# Designing a minibinder for a SpoIIAA-like protein

The target is a SpoIIAA-like protein from Flavobacteriaceae.

Target sequence: MTSIQTDQNIVYTIAEGQLDDEDYNRIIPLLKEKIDNFGKVRWYFEMKDFTGWTFSAMWKDLKFDVKNRNNLERVAMVGDKTWEKQLTQLMKPFTEAEIKFYESEDREKARYWIKAITDEDQ

Starting binder: EFDFIDERFEKIIKKVAEFILFLGEGYSDEELLEIFEELAEEVEDDEDDEEVKKFFRALVKKLMEKLLRR

Backbone model:
């Protein structure tokens, strides 16, 4: 299940429990719309009591990430679990996007960073 | 441009495959094989970007190699 909110070139997703195809059928068109309108998209992905993906949903996410690797400007990953942090590190080598992992208690820092005109830590 | 023909590309593929199989621990090997075969067909049918196809061909090949070894 996912809660989605958008603002300018940003898509905010809060993933709870397991994500399935229906969740990605809602998320992906919005990401593509931002890419179409702005050239690049910023993606805030919060993992709240998150247990992962169905295999089909995970594959859809991976296809989008690889196909649009040059259209991601910033990705903020917010979570608490070790595997969530490992997932973030896995994505870094094959994209030009700036990807940062934040602990859940730091989610306001992630929200500030995803909106910033420049890197907050320039 | 996503064109890592060197050791970095192979390292990324290996790590992604390991993570996918970790997420698939709840599936039988037969279920996973069927899923990977369907994904391989989807890649050939749906994608016109040769760099994307190259990535997913390598990934599916690696997934099947790792699946058959375990």
């Amino acid at each position: 299940m996912t809660s989605i909110q958008t603002d300018q070139n940003i898509v905010y997703t809060i993933a709870e429990g397991q994500l399935d195809d229906e969740d990605y059928n809602r998320i992906i068109p919005l990401l593509k719309e931002k890419i179409d309108n702005f050239g690049k998209v910023r993606w805030y992905f919060e993992m709240k009591d998150f247990t992962g993906w169905t295999f089909s949903a995970m594959w859809k996410d991976l296809k989008f990430d690889v196909k649009n690797r040059n259209n991601l400007e910033r990705v903020a990953m917010v979570g608490d679990k070790t595997w969530e942090k490992q997932l973030t590190q896995l994505m870094k080598p094959f994209t030009e996007a700036e990807i940062k992992f934040y602990e859940s208690e730091d989610r306001e820092k992630a929200r500030y960073w995803i909106k910033a005109i420049t890197d907050e830590d320039q | 441009e996503f064109d890592f023909i060197d050791e970095r590309f192979e390292k990324i593929i290996k790590k992604v495959a390991e993570f996918i199989l970790f997420l698939g621990e709840g599936y039988s090997d037969e279920e996973l094989l069927e899923i990977f075969e369907e994904l391989a067909e989807e890649v050939e049918d749906d994608e016109d970007d040769e760099e994307v196809k190259k990535f997913f061909r390598a990934l599916v090949k690696k997934l099947m190699e790792k699946l058959l070894r375990r």

Nothing here is measured: every structure and every effect on binding is a computed prediction.

Trial 1. E47K is predicted to disfavor binding, so the starting design remains the baseline, the best binder so far. The binder's E47 sits in a loop and forms a salt bridge with the target's K63, while K47 finds no steady partner. Its neighbor D46 takes over the bridge, but the binder's F2 loses the target's F94. In this setting, a positive charge beside a target lysine seems a poor trade.

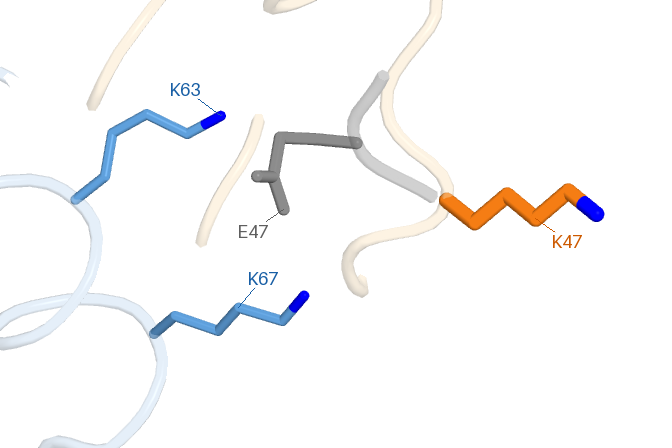
E47K near the target's K63 and K67, with the old side chain in gray, the new one in orange and target residues in blue. Only one of the repeated predictions is pictured each time, with dashes for its possible hydrogen bonds; some don't hold up in repeat predictions, and the text doesn't count them.

Trial 2. Here's what F2I+L39Q+L63P does to this binder: it sharply lowers predicted affinity. In the baseline, F2 rests against the target's R69 and F94, L39 meets its W59, and L63 has no steady target contact. The variant cannot be placed on the target with confidence. Proline tends to break helices, so P63 in helix 3 is a natural suspect, though the blame can't be separated.

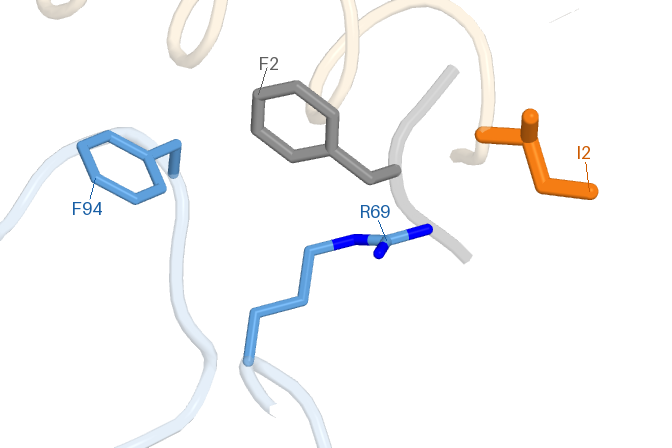
F2I near the target's R69 and F94, with the variant laid onto the earlier design's pose.

Trial 3. Next is L23Q+G24M, predicted to bind more tightly than the baseline. Both positions are in helix 1 and previously only graze the target. Now Q23 lies against the target's W53 and M58, and M24 against its F55 and M58. The binder's F19 and L39 gain contacts, while I20 and L32 lose the target's F55. Methionine plausibly fills space that glycine leaves empty, though the swaps aren't tested separately. Both enter the baseline.

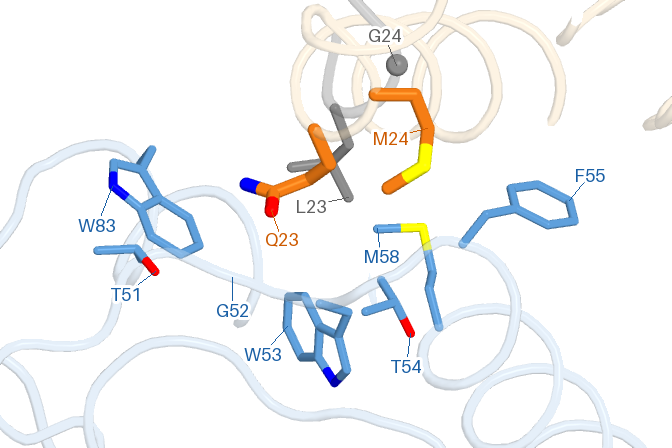
L23Q+G24M beside the target's W53, T54, F55 and M58.

Trial 4. V16H+F19Y+L39H, compared with the baseline, is predicted to reduce affinity. In helix 1, H16 keeps the target's L90 and F94 and adds L62, but Y19 gives up the target's M58 and W83. In helix 2, H39 still meets the target's F55 and W59. All three swaps bring polar groups to oily surfaces, which may cost more than the new contacts repay. None is kept.

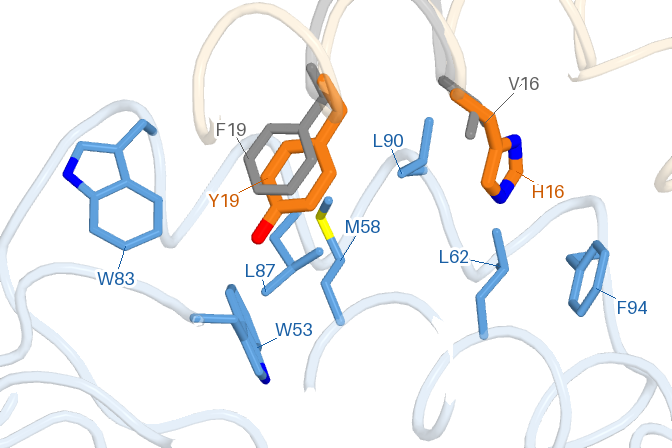
V16H+F19Y among the target's W53, M58, L62, W83, L87, L90 and F94.

Trial 5. We look at F19E, and the predicted call is reduced binding. The binder's F19 nestles among the target's W53, M58, W83, L87 and L90, whereas glutamate holds on to W83 alone. Nearby, the binder's V16 loses the target's L90 and Q23 loses W53. This hydrophobic patch probably needs a broad nonpolar ring and offers a charge little in return. F19 stays.

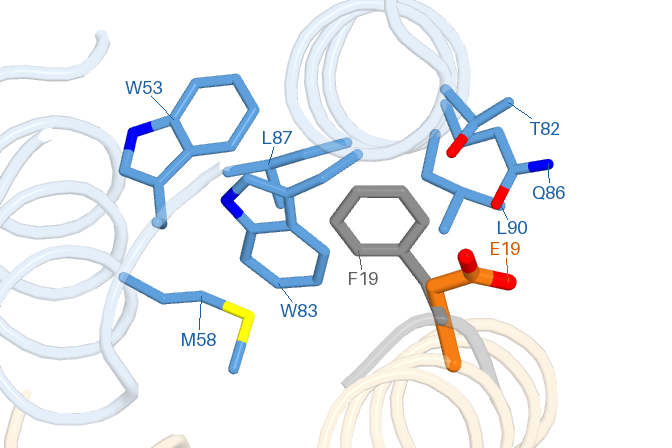
F19E facing the target's W53, M58, W83, L87 and L90.

Trial 6. Our model estimates that I12L+V16I leaves binding about the same. In helix 1, L12 keeps the target's F94 but loses P93, and I16 keeps L90 but loses F94. Both side chains remain aliphatic, which may be why the slightly thinner contact is tolerated. The baseline stands.

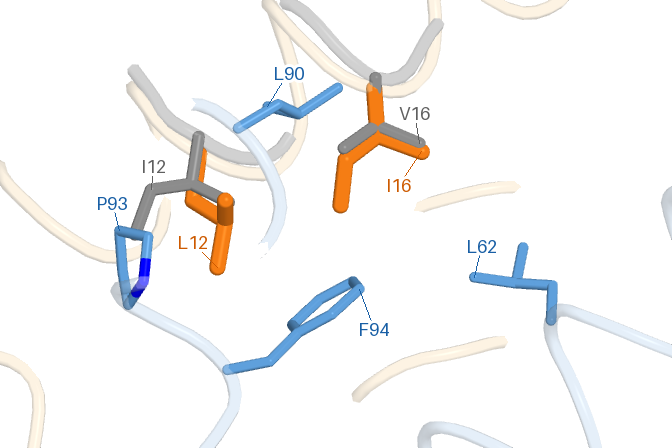
I12L+V16I beside the target's L90, P93 and F94.

Trial 7. F2E+L59F is predicted to strongly disfavor binding and is dropped. Position 2 has no steady target contact before or after. In helix 3, the binder's L59 touches the target's W59, and F59 reaches L62 as well. Yet the binder's Q23, E51 and V52 lose the target's W53, R69 and V66, respectively. The larger ring may nudge the binder out of place, although E2 could contribute too.

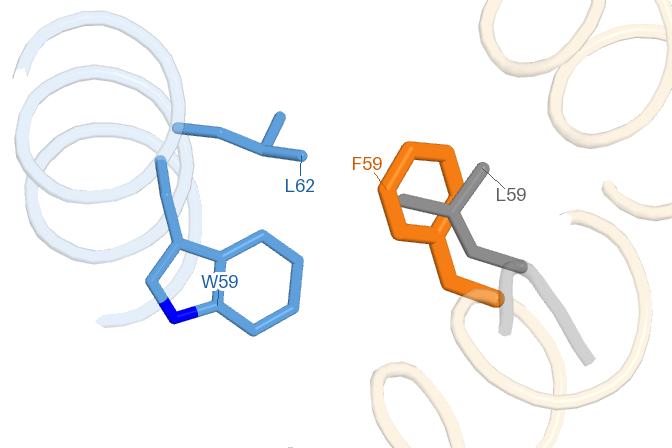
L59F next to the target's W59 and L62.

Trial 8. Here's what L39F does: it lowers predicted affinity. Leucine and phenylalanine both meet the target's F55 and W59 from helix 2, so the ring gains no new partner. Meanwhile the binder's L59 loses the target's W59, and D48 loses a salt bridge with K67. The likely reading is that a ring crowds this spot. The baseline keeps L39.

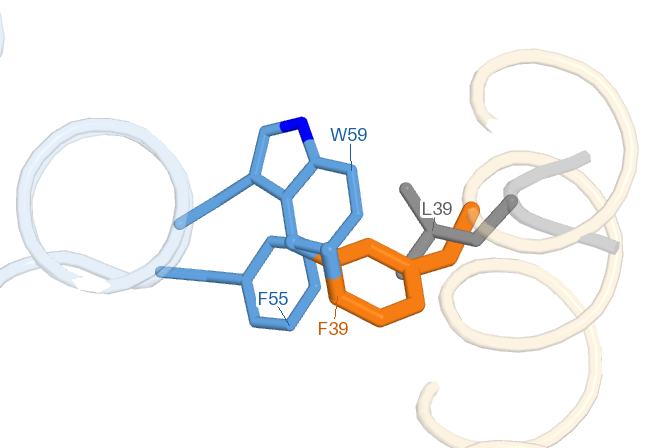
L39F beside the target's F55 and W59.

Trial 9. Now F22W is evaluated, and the result is a tighter predicted binder than the baseline. This helix 1 position lies against the target's W83 before and after, and the binder's I20 regains the target's F55. Tryptophan's broader ring probably covers W83 more fully. With only one swap, the credit is clear, and W22 is carried forward.

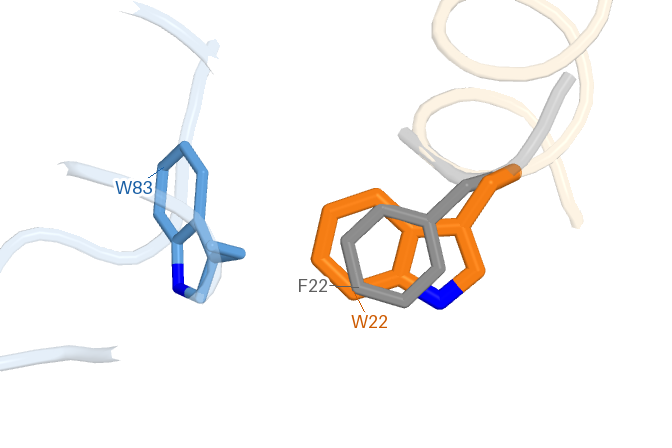
F22W against the target's W83.

Trial 10. I35N+L39V, compared with the baseline, is predicted to enhance affinity. Both helix 2 positions keep their partners on the target: F55 for N35, and F55 and W59 for V39. The binder's E47 gains a salt bridge with the target's K67, while D46 loses its bridge with K63 and I20 slips off F55. These contacts don't explain the gain, though the smaller valine may let the target's rings settle more comfortably. Both swaps join the baseline.

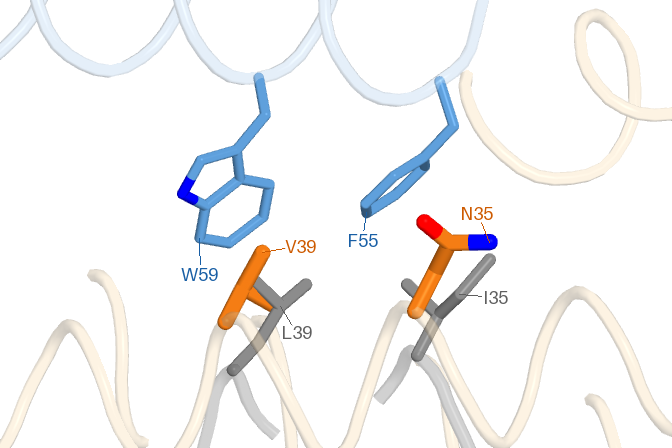
I35N+L39V beside the target's F55 and W59.

Trial 11. We look at E1D+F36Y, and the predicted call is no real change in binding. At the binder's tip, E1 only brushes the target's N70, and D1 has no steady contact. In helix 2, Y36 meets the target's F55 just as F36 does, so the added hydroxyl seems tolerated. The binder's loop trades the E47 bridge with the target's K67 for a D46 bridge with K63. Neither swap is kept.

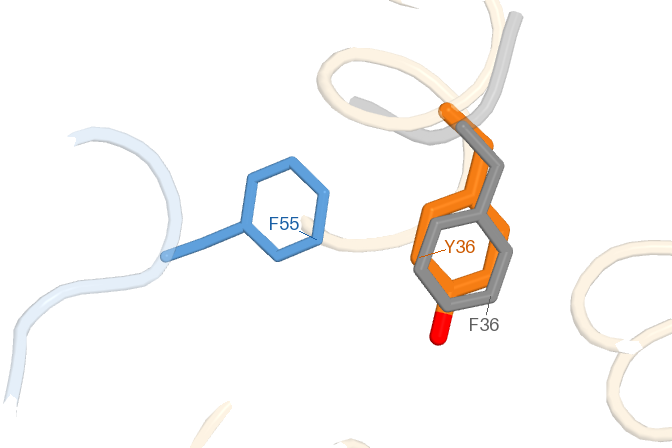
F36Y next to the target's F55.

Trial 12. Our model estimates that F2L+F36I has little effect on binding. The binder's F2 touches the target's R69 in this baseline, and L2 does not. I36 keeps the contact with the target's F55, which the binder's L32 now reaches too. Position 36 apparently works without an aromatic ring. The baseline is unchanged.

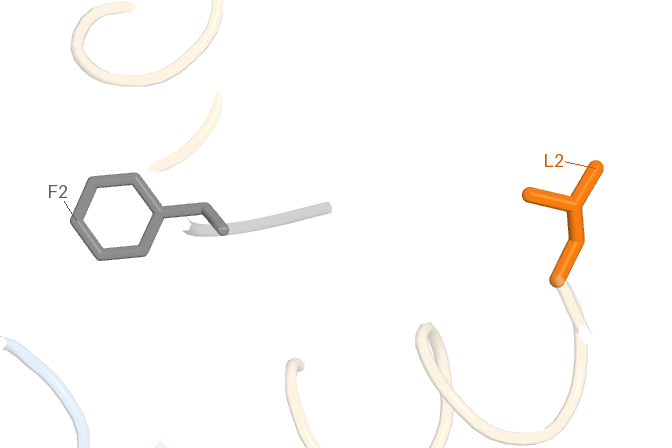
F2L, with the old binder laid onto the new pose and no target residue close enough to draw.

Trial 13. V60I is predicted to have a neutral influence on binding. Either side chain reaches from helix 3 to the target's W59, and no other contact changes. There seems to be room for the extra carbon but no reward for it, so V60 stays.

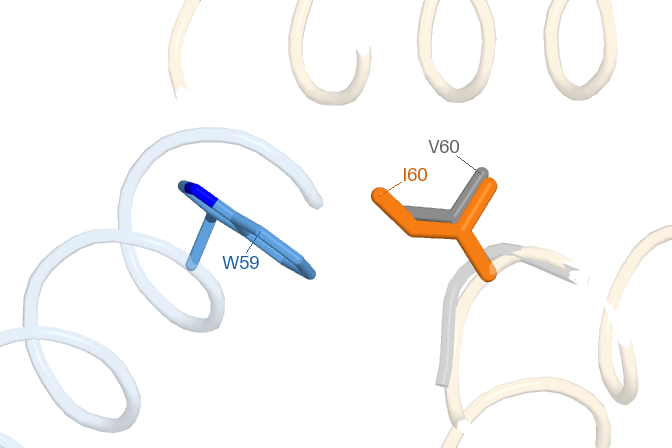
V60I beside the target's W59.

Trial 14. Here's what F2L does on its own: it leaves predicted affinity about where it is. As in trial 12, the contact with the target's R69 disappears, which suggests that it contributes little. The baseline retains F2.

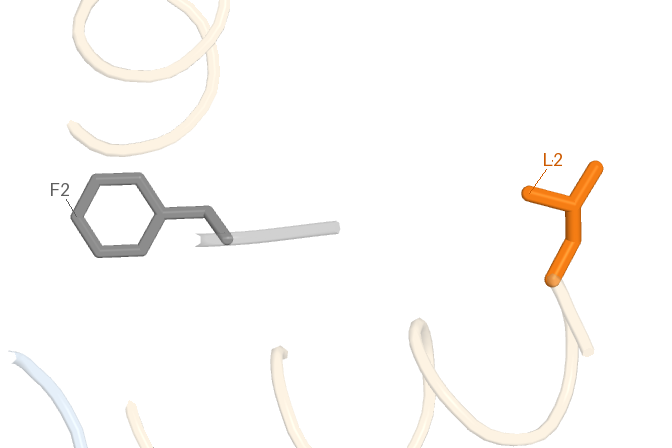
F2L, shown with the old binder laid onto the new pose and no target residue near enough to appear.

Trial 15. Next comes F2Y+Y27R, predicted to bind far more loosely than the baseline. Y2 loses the target's R69. The binder's Y27, in the loop after helix 1, both leans on the target's F55 and hydrogen-bonds to its backbone; R27 keeps the touch but not the bond. The binder's M24, E42 and V60 also lose the target's T54, K63 and W59, respectively. Since trial 14 gives up R69 harmlessly, Y27R is the likelier cause, though it isn't isolated. Both swaps are dropped.

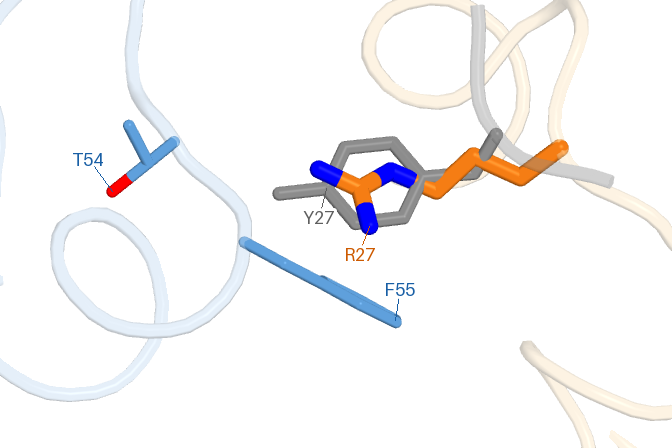
Y27R near the target's T54 and F55.

Trial 16. E1N+F36I+E47K, compared with the baseline, is predicted to enhance affinity. N1 has no steady contact, and I36 keeps the target's F55. K47 gives up the salt bridge with the target's K67, but the binder's D48 takes it over and D46 pairs with K63. With both lysines served by aspartates, E47 may be dispensable here. E47K alone is unfavorable in trial 1, and F36I is part of a neutral pair in trial 12, so no single swap earns the credit. All three are carried forward.

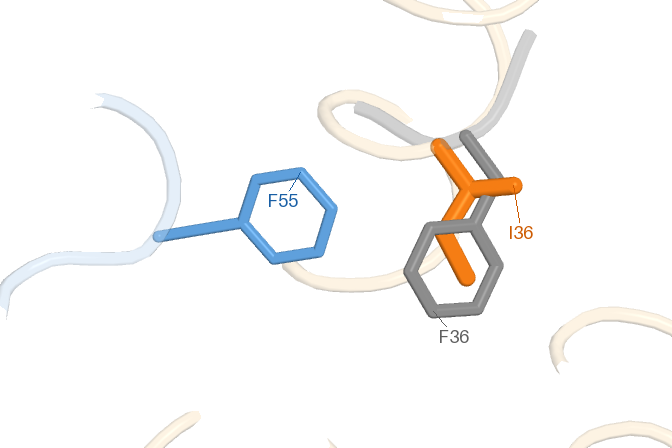
F36I against the target's F55.

Trial 17. We look at F9M+K15R+L67V, and the predicted call is essentially unchanged binding. The binder's positions 9 and 67 have no steady target contact in either form. In helix 1, K15 lies along the target's L90, which R15 only skims, and the binder's V52 loses the target's K67. These contacts appear to be peripheral, and the baseline stands.

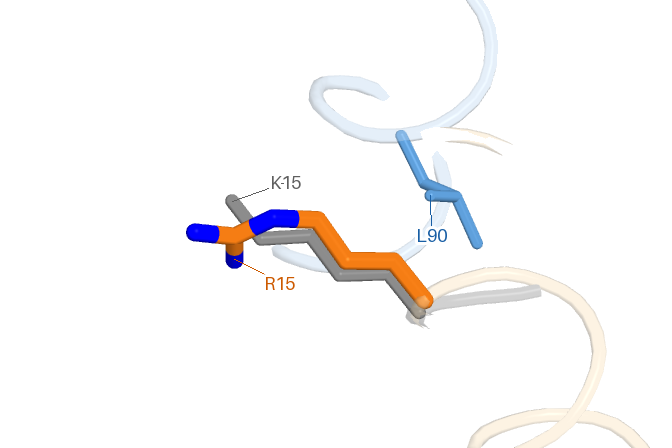
K15R near the target's L90.

The best design overall comes from trial 16 and carries E1N+F22W+L23Q+G24M+I35N+F36I+L39V+E47K. It has a confidently modelled interface and is predicted to bind far better than the start.

Final binder: NFDFIDERFEKIIKKVAEFILWQMEGYSDEELLENIEEVAEEVEDDKDDEEVKKFFRALVKKLMEKLLRR

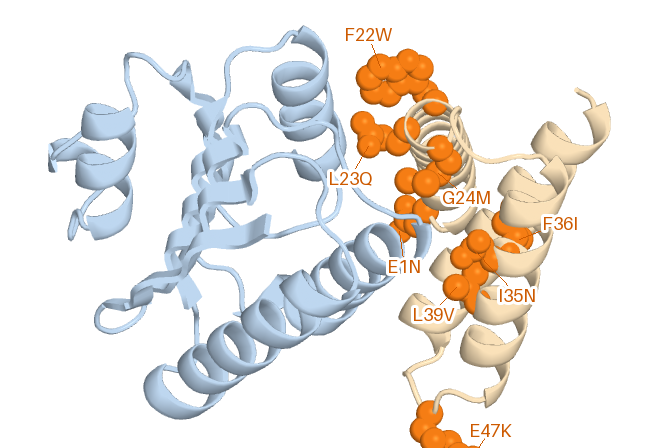
The whole final complex, with the target in pale blue, the binder in pale orange and side chains that differ from the start as orange spheres.

So what does this target want? Along helix 1, the predictions favor a largely nonpolar face: F19 among the target's W53, M58, W83, L87 and L90, tryptophan at 22 against W83, and aliphatic residues at 12 and 16 near L90, P93 and F94. They favor Q23 and M24 as a pair, with Q23 hydrogen-bonding to the target's W53 backbone in the final model. Y27 is worth keeping for its bond to the target's F55 backbone.

Around the target's F55 and W59, the predictions favor modest side chains: the N35 and V39 pair, L59, and valine or isoleucine at 60. Position 36 accepts either a ring or isoleucine. The binder's V52, F55 and F56, never swapped, cover the target's helix around L62 and V66, while the acidic E42, D46 and D48 answer the target's K63 and K67.

The predictions argue against a charge at binder position 19 and a bulky ring at 39. On weaker evidence from combined swaps, they also discourage phenylalanine at 59, arginine at 27, proline in helix 3, and adding polar groups at 16, 19 and 39 together.